# Designing a minibinder for a MazG domain protein

The target is a MazG nucleotide pyrophosphohydrolase domain-containing protein from Stappiaceae.

Target sequence: MFNIFELTQKDPKTLQERALKLAEEAGELAQAVLSVTGAPGSGYKNHSLADVREEAVDAAIVALSILAQACSSREEFDTELERFMTLKCAKWREN

Starting minibinder: SKEEAKKIKAYNKERKKEAKKLSKLEKRVKKSKYLTDDERAILLFLISIAQALLEAAKQPSWQPYAEEHFKIVRKHYKLALNVLEEAEKENQ

Folding the sequences together gives this model.
């Protein structure tokens, strides 16, 4: 995906730091969903589906950065991402 | 060391405090009749993430991340609490 492996290498963080960032982005996504669906106390932000898209991409980038950090090379990152996406999407289709 | 033991004790005290707050909120969210099923699910999701972070916080290797760790936990707590309390207020 774009240059996520290189960006991860240029921004050295521990896996703990990245896991915490992912948890934060999950909360931001939930907040956007609560706002778009009109939950009590949530209309103040006036969020739209555009905000949901943005938060979803933010979360995805962090998750891919964790994958990149678990890989030793750009080639391994690309191979592992394609392999797991294929396997997991096939498994999802079965269920 | 004595300094390390003191930091761990303070860290565990804060962790237990936040865990107690989340457990109380979880019970309120589960029992509330003022939330839709979808709202309840999202609030429980926020709470479960915070509880998982506090569970991870039991490991000493997470102590260096304490500030960010508890910031995220408190943020999820406040978001869930606000939705619950506003739902209760709208249905008095």
């Amino acid at each position: 995906m774009f240059n996520i492996f290189e960006l991860t290498q240029k921004d050295p963080k521990t896996l703990q730091e990245r896991a915490l960032k992912l948890a934060e982005e999950a909360g931001e996504l939930a907040q956007a969903v609560l706002s778009v669906t009109g939950a009590p106390g949530s209309g103040y932000k006036n969020h739209s589906l555009a905000d949901v898209r943005e938060e979803a991409v933010d979360a995805a980038i962090v998750a891919l950065s964790i994958l990149a950090q678990a890989c030793s090379s750009r080639e391994e990152f690309d191979t592992e991402l394609e392999r797991f996406m294929t396997l997991k999407c096939a498994k999802w289709r079965e269920n | 060391s004595k300094e390390e033991a003191k930091k761990i004790k303070a860290y565990n005290k804060e962790r237990k405090k936040e865990a107690k707050k989340l457990s109380k909120l979880e019970k309120r969210v589960k029992k509330s009749k003022y939330l839709t099923d979808d709202e309840r699910a999202i609030l429980l999701f926020l709470i479960s993430i915070a509880q998982a972070l506090l569970e991870a916080a039991k490991q000493p290797s997470w102590q260096p991340y304490a500030e960010e760790h508890f910031k995220i936990v408190r943020k999820h707590y406040k978001l869930a609490l606000n939705v619950l309390e506003e739902a209760e207020k709208e249905n008095q």

Every structure and outcome here is a computed view of the interface, not a laboratory measurement.

## The target's loop and the binder's outer surface

Q: Step 1 mutates the binder with E39P, V83I and A87N. Glu39 rests on target Ala39, Ala87 on target Pro40, and Val83 grazes that loop and Leu34. Does predicted binding go up, down or stay flat?

A: Far down, with no reliable bound arrangement emerging. Proline may disrupt binder helix 2, or the larger side chains may crowd the target's loop.

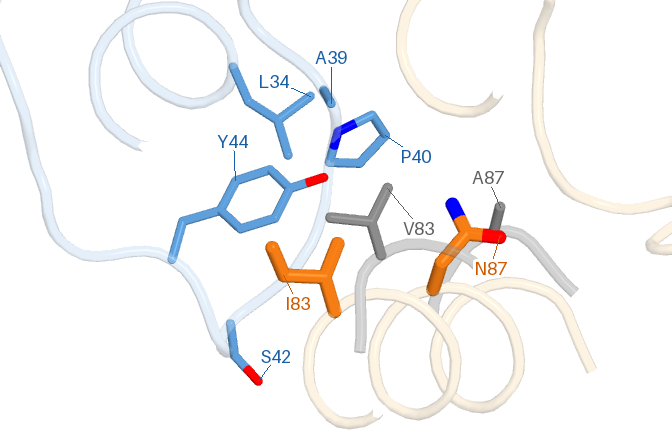
V83I and A87N near target Leu34, Ala39 and Pro40, with old side chains gray, new ones orange and target residues blue. These views use one predicted model apiece and draw its polar contacts as dashes; the text follows the consensus of the predictions, so the two can differ.

Q: Step 2 makes S23A and Q51K, where neither original residue has a lasting target contact. What is the net effect on predicted binding?

A: A gain, so this becomes the baseline. Neither new residue engages the target. Binder Leu43 picks up target Leu34, while binder Leu53 and Tyr65 lose some packing. The contacts do not explain the gain, though alanine may steady helix 1.

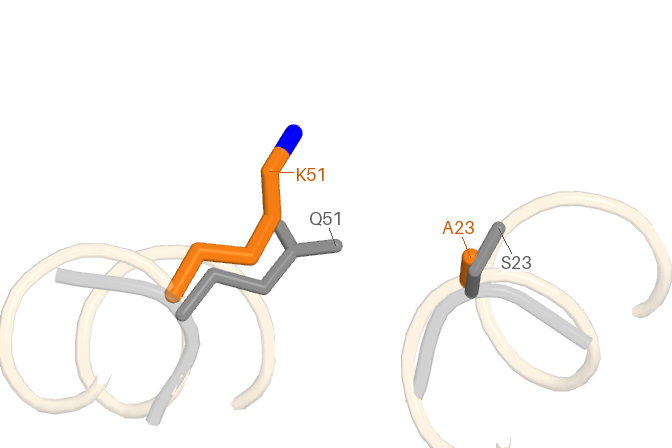
S23A and Q51K, with no target residue near enough to draw.

## The middle of the target helix

Q: Step 3 combines L46V, W62K, H76F and L79N. Leu46 covers target Ala30, and Trp62 covers Gln16 and Leu20. His76 lies on target Gly27 and hydrogen-bonds to the Ala23 backbone, while Leu79 meets Gln31 and Leu34. Is modelled binding tightened or loosened?

A: Greatly loosened, and the binder shifts position. Val46 and Asn79 meet target Gln31, Lys62 only brushes Glu17, and Phe76 spans Gly27, Glu28 and Gln31 without the backbone bond. Losing that bond and the cover over the target's leucines probably outweighs Asn79's new hydrogen bond.

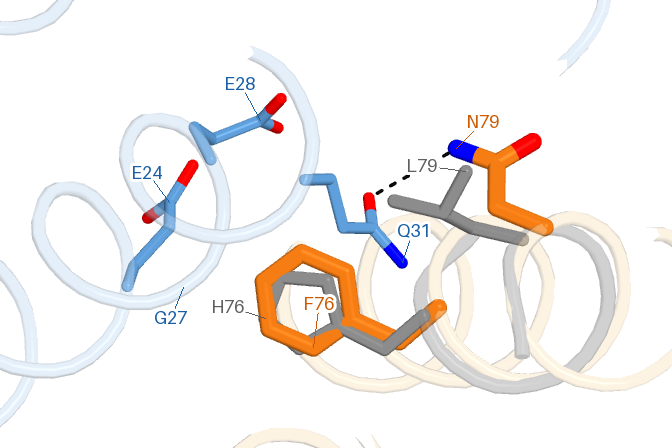
H76F and L79N near target Gly27, Glu28 and Gln31, with the old binder overlaid on the new pose.

Q: Step 4 tries L46Y, I49L, E68K and I72Y. Leu46 touches target Ala30, Ile49 touches Ala23, Glu68 touches Leu20 near Glu24, and Ile72 spans Leu20, Ala23 and Glu24. Is binding predicted to be enhanced?

A: No, it is sharply reduced, and the binder finds no dependable placement. Small target side chains let helices approach closely, so the tyrosines may not fit.

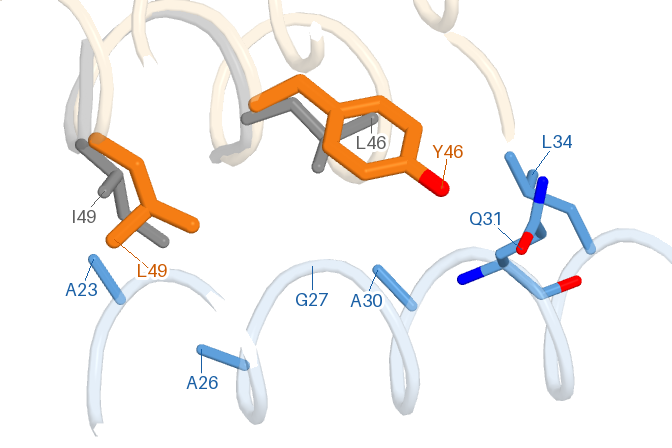
L46Y and I49L facing target Ala23, Gly27 and Ala30.

Q: Step 5 makes F45L and I49M. Phe45 covers target Ala26 and Ala30, and Ile49 sits on Ala23. Where does the prediction land relative to the baseline?

A: Below it. Leu45 no longer holds the target, and Met49 moves to target Ala26. The ring's reach and isoleucine's branched shape probably cover these alanines better.

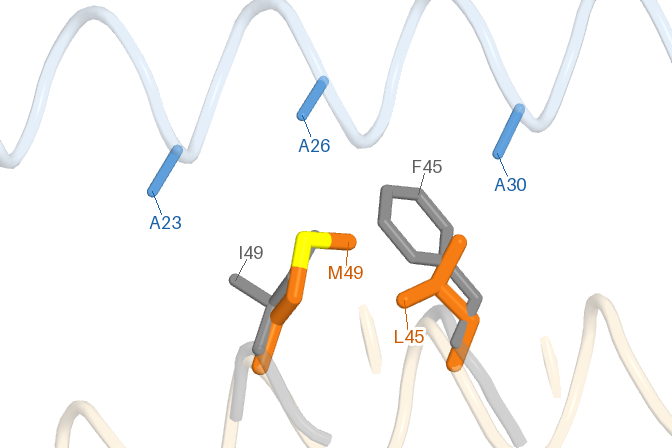
F45L and I49M near target Ala23, Ala26 and Ala30.

## Around target Leu20 and Glu24

Q: Step 6 introduces E68K, I72L, K75T and L79E. Glu68 and Ile72 adjoin target Leu20 and Glu24, Ile72 also meets Ala23, Lys75 pairs with Glu28, and Leu79 covers Gln31 and Leu34. Is predicted binding up, down or flat?

A: Down. Lys68 forms a salt bridge with target Glu24, and Glu79 with target Lys45. However, the binder gives up Glu28 at position 75, Ala23 at 72 and Leu34 at 79. The new charge pairs apparently cannot repay those losses.

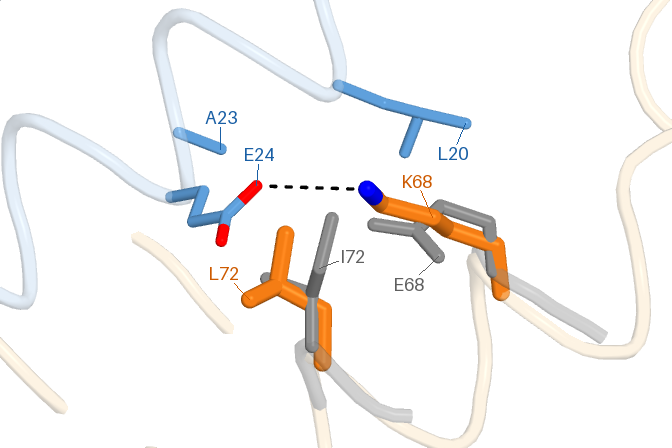
I72L and E68K beside target Leu20, Ala23 and Glu24.

Q: Step 7 pairs E68R with A87V. Glu68 leans on target Leu20, near the similarly charged Glu24, and Ala87 touches Pro40. What is the computed net effect?

A: A loss in binding. Arg68 bridges to target Glu24 but leaves Leu20 and approaches the positive Lys21. Val87 keeps target Pro40. Either charge repulsion or valine's bulk could be responsible.

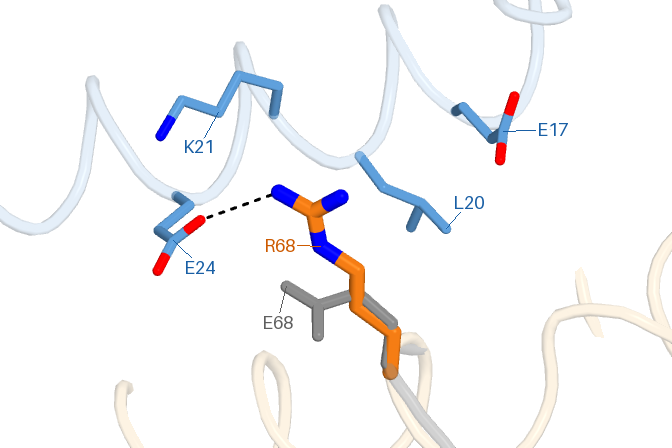
E68R among target Glu17, Leu20, Lys21 and Glu24.

Q: Step 8 makes Y11W, E68R, H69T and E88D. Glu68 and His69 touch target Leu20, while Tyr11 and Glu88 have no steady partner. Is predicted binding tightened or loosened?

A: Tightened, by the look of it, and all four mutations enter the baseline. Arg68 now both pairs with target Glu24 and lies on Leu20. Thr69 only skims that leucine, but binder Leu53 and Tyr65 regain it. Trp11 and Asp88 stay clear. Relieving the acid-to-acid repulsion plausibly helps, though step 7 shows that arginine does not guarantee a gain.

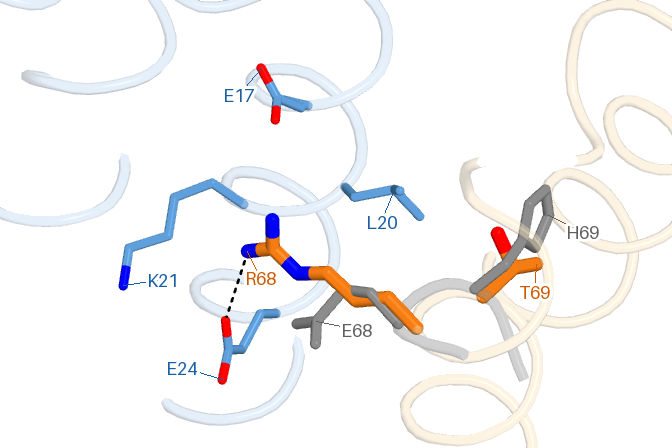
E68R and H69T near target Leu20, Lys21 and Glu24.

## The binder's loop and peripheral positions

Q: Step 9 makes Y65L and E90V. Tyr65 hydrogen-bonds to target Thr14 and lies across it, Gln16, Glu17 and Leu20. Glu90 touches target Pro40. Does this enhance modelled binding?

A: No, it reduces it. Leu65 loses target Thr14, Val90 lets go of Pro40, and binder Leu43 leaves Leu34. Shorter side chains seem to weaken both ends of the interface.

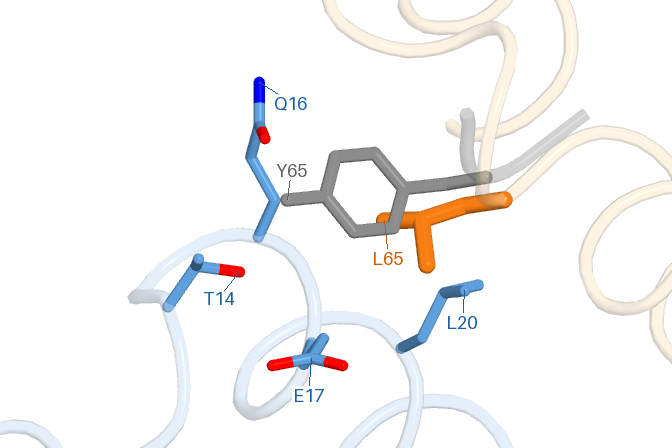
Y65L beside target Thr14, Gln16, Glu17 and Leu20.

Q: Step 10 tries E4L, N12D and A57L, all at positions without steady target contact. Where does the prediction land against the baseline?

A: Above it, and all three are kept. The new residues also stay off the target, and binder Leu43 and Leu53 lose target Leu34 and Ala23, respectively. The contacts offer no explanation, so the benefit may lie in the binder's own fold.

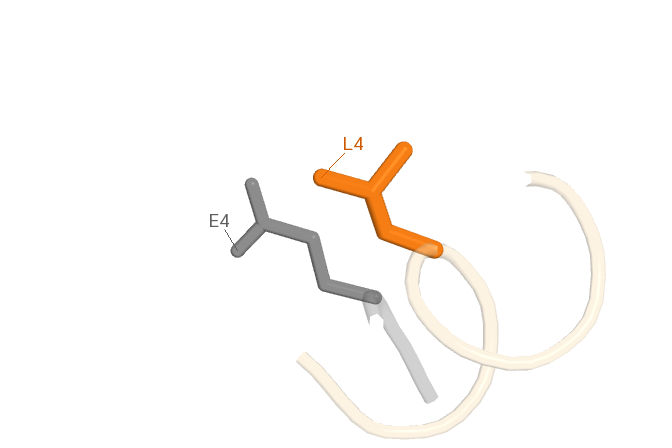
E4L, with no target residue close enough to show.

Q: Step 11 combines Y65F and L79Q. Tyr65 hydrogen-bonds to target Thr14 and packs nearby, and Leu79 covers target Gln31 and Leu34. Up, down or flat for predicted binding?

A: Down. Phe65 preserves the packing but lacks the hydroxyl for the bond. Gln79 trades its packing for a hydrogen bond to the target's Gly27 backbone. Either loss could matter.

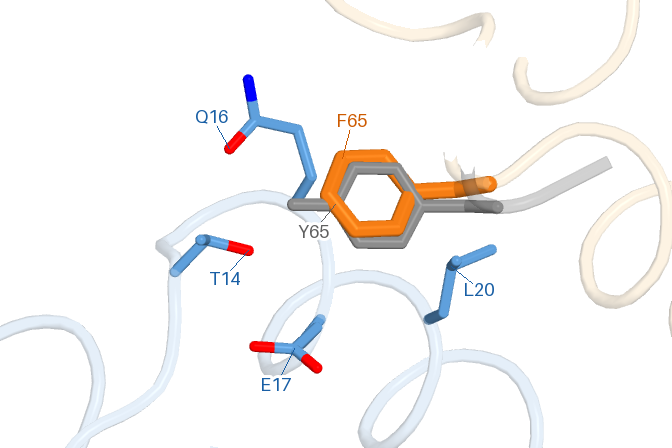
Y65F near target Thr14, Gln16, Glu17 and Leu20.

Q: Step 12 makes W11Y, E67D and T69I. Only Thr69 reaches the target, grazing Leu20. What is the net effect on computed binding?

A: Essentially none, so the baseline stays. Ile69 settles onto target Leu20, while Tyr11 and Asp67 stay away. That leucine may already be well enough covered.

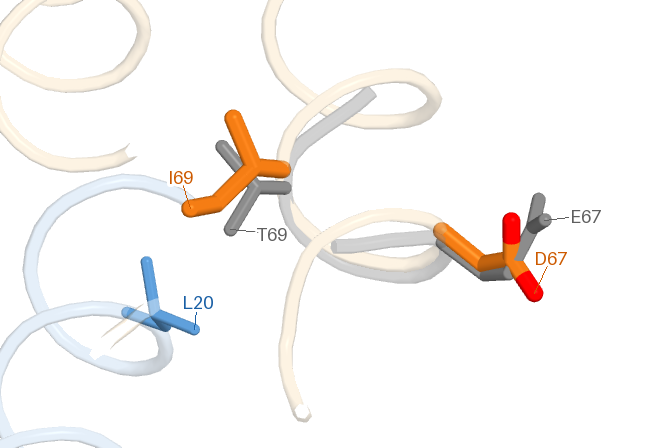
T69I and E67D, shown with target Leu20.

## Along the helix from target Leu34 to Leu20

Q: Step 13 brings I42L, V83Y, E86R and A87D. Ile42 touches target Ala30 and Leu34, Val83 skims Leu34 and the following loop, Glu86 meets Pro40 and Gly41, and Ala87 meets Pro40. Is modelled binding tightened or loosened?

A: Much loosened. Leu42 swaps target Ala30 for Val33, Tyr83 takes Leu34, Arg86 turns to Tyr44, and Asp87 only brushes Ala39. Binder Glu39, Leu79 and Asn82 also lose contacts, including Asn82's bond to the target's Gly41 backbone. Added bulk and altered charges probably unseat the loop.

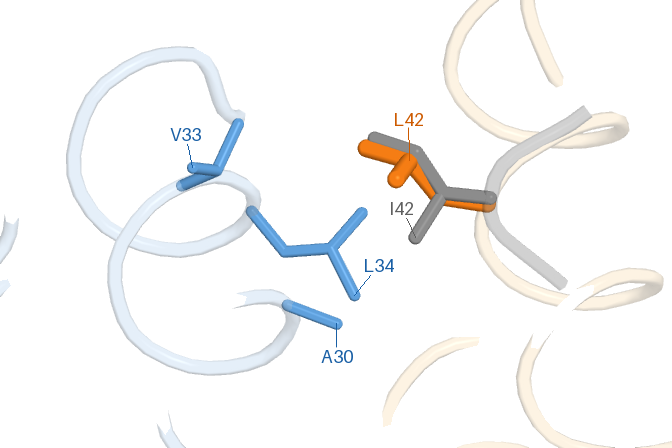
I42L beside target Ala30, Val33 and Leu34.

Q: Step 14 makes I42Q, L46M, L53M and K75P. Ile42 and Leu46 share target Ala30, Ile42 also touches Leu34, Leu53 meets Leu20, and Lys75 pairs with Glu28. Is binding predicted to be enhanced?

A: No, it falls steeply. Gln42 and both methionines keep their partners, and Gln42 even bonds to the target's Ala30 backbone. Pro75 loses target Glu28, however, and binder Arg68 and His76 lose their polar links as Phe45 leaves target Ala26. Proline distorting helix 3 is a likely cause.

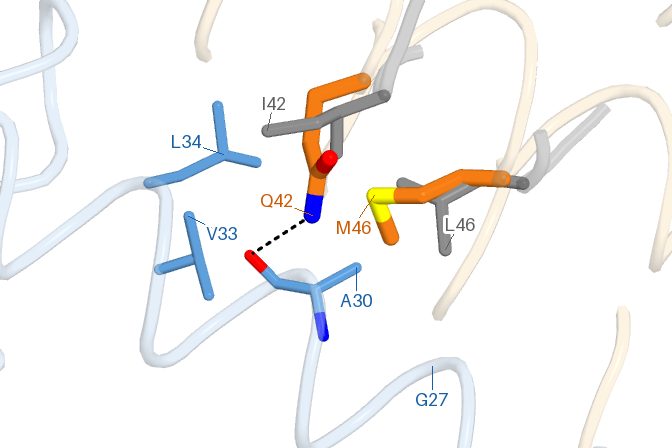
I42Q and L46M near target Gly27, Ala30 and Leu34.

Q: Step 15 tries L46I, I49A, T69L and L79I. The originals touch, in order, target Ala30, Ala23, Leu20 (lightly), and Gln31 with Leu34. Where does the prediction land?

A: Below the baseline. Ile46 only grazes the target, Ala49 falls short, and Ile79 misses target Leu34. Leu69 gains target Leu20 and binder Leu43 regains Leu34, apparently without compensating. Length and shape seem to matter even among nonpolar residues.

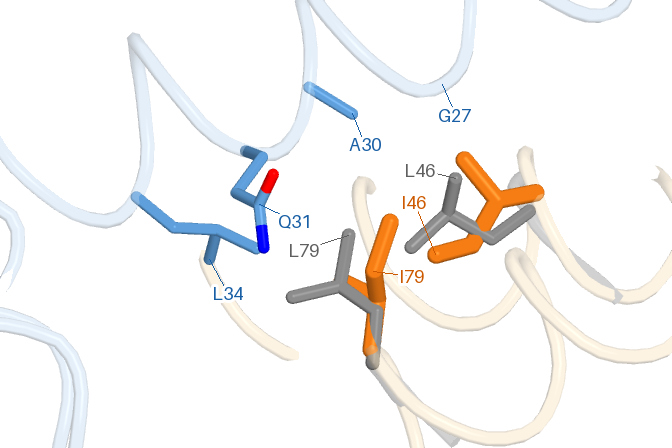
L79I and L46I near target Ala30, Gln31 and Leu34.

## The target-facing side of binder helix 3

Q: Step 16 makes R68Q, L79G and E90G. Arg68 contacts target Leu20 and Glu24, Leu79 covers Gln31 and Leu34, and Glu90 touches Pro40. Is predicted binding up, down or flat?

A: Down. Gln68 keeps target Leu20 without the salt bridge, Gly79 scarcely meets Gln31, and Gly90 has no partner. The glycines remove packing and may also make the helix floppier.

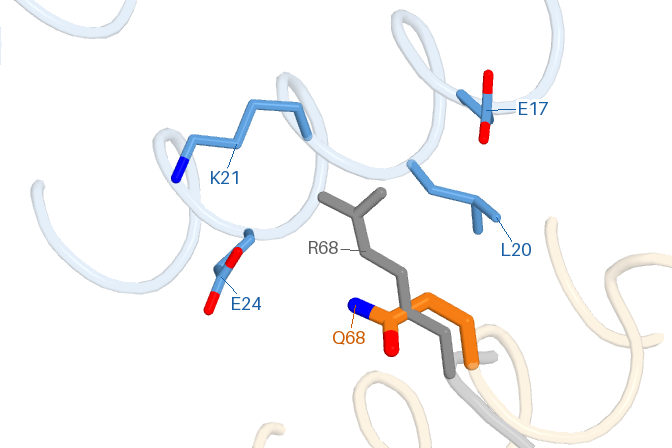
R68Q near target Leu20 and Glu24.

Q: Step 17 pairs I72M with L79T. Ile72 spans target Leu20, Ala23 and Glu24, and Leu79 covers Gln31 and Leu34. What is the net effect on modelled binding?

A: A loss. Met72 leaves target Leu20, as do binder Leu53 and Arg68, which switches from target Glu24 to Glu17. Thr79 hydrogen-bonds to target Gln31 but misses Leu34. Reduced cover over both leucines is the likely cost.

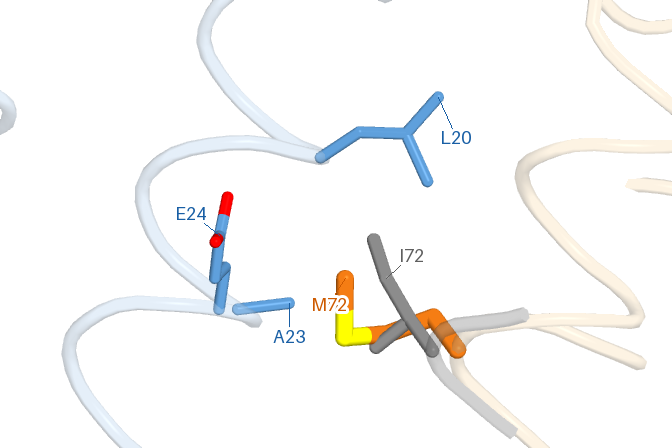
I72M beside target Leu20, Ala23 and Glu24.

Q: Step 18 makes P60E and R68K. Pro60 has no steady partner, while Arg68 lies on target Leu20 and pairs with Glu24. Is predicted binding tightened or loosened?

A: Seemingly neither, and the baseline stands. Glu60 stays clear, and Lys68 keeps target Leu20 without the salt bridge. That bridge therefore looks dispensable, at least in this combination.

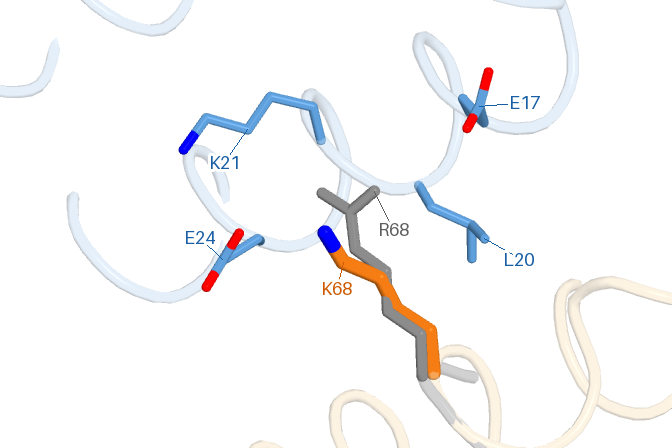
R68K among target Glu17, Leu20, Lys21 and Glu24.

## What the target wants from a binder

The best design comes from step 10 and carries E4L, Y11W, N12D, S23A, Q51K, A57L, E68R, H69T and E88D. It has a confidently modelled interface and is predicted to bind far better than the start.

Final sequence: SKELAKKIKAWDKERKKEAKKLAKLEKRVKKSKYLTDDERAILLFLISIAKALLEALKQPSWQPYAERTFKIVRKHYKLALNVLEEADKENQ

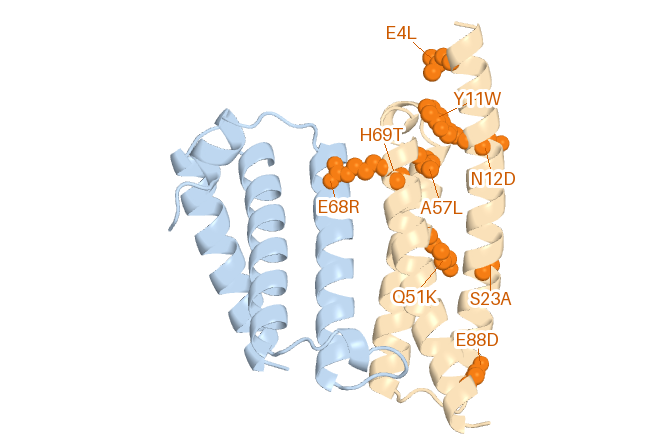
The whole final complex, with the target pale blue, the binder pale orange and side chains that differ from the start as orange spheres.

Every step changes several residues, so preferences at single positions are inferences. The predictions favor close nonpolar packing by binder Ile42, Phe45, Leu46 and Ile49 over target Ala23, Ala26 and Ala30. Binder Leu53, Trp62, Tyr65 and Ile72 surround target Leu20. Leucine suits binder position 79, where every replacement tried loses target Leu34 and belongs to a poorer design.

Among the binder's polar groups, the predictions favor Tyr65 bonding to target Thr14, His76 and Asn82 bonding to the target backbone, and Lys75 opposite target Glu28. Position 68 appears to suit arginine or lysine lying along target Leu20. Beside target Pro40, they favor keeping binder Glu86, Glu90 and a small Ala87.

They disfavor proline or glycine in the contacting helices, extra bulk against the target's alanines and loop, and trading nonpolar packing for new polar links. Positions away from the target also deserve attention, since two of the three predicted gains come entirely from mutations there.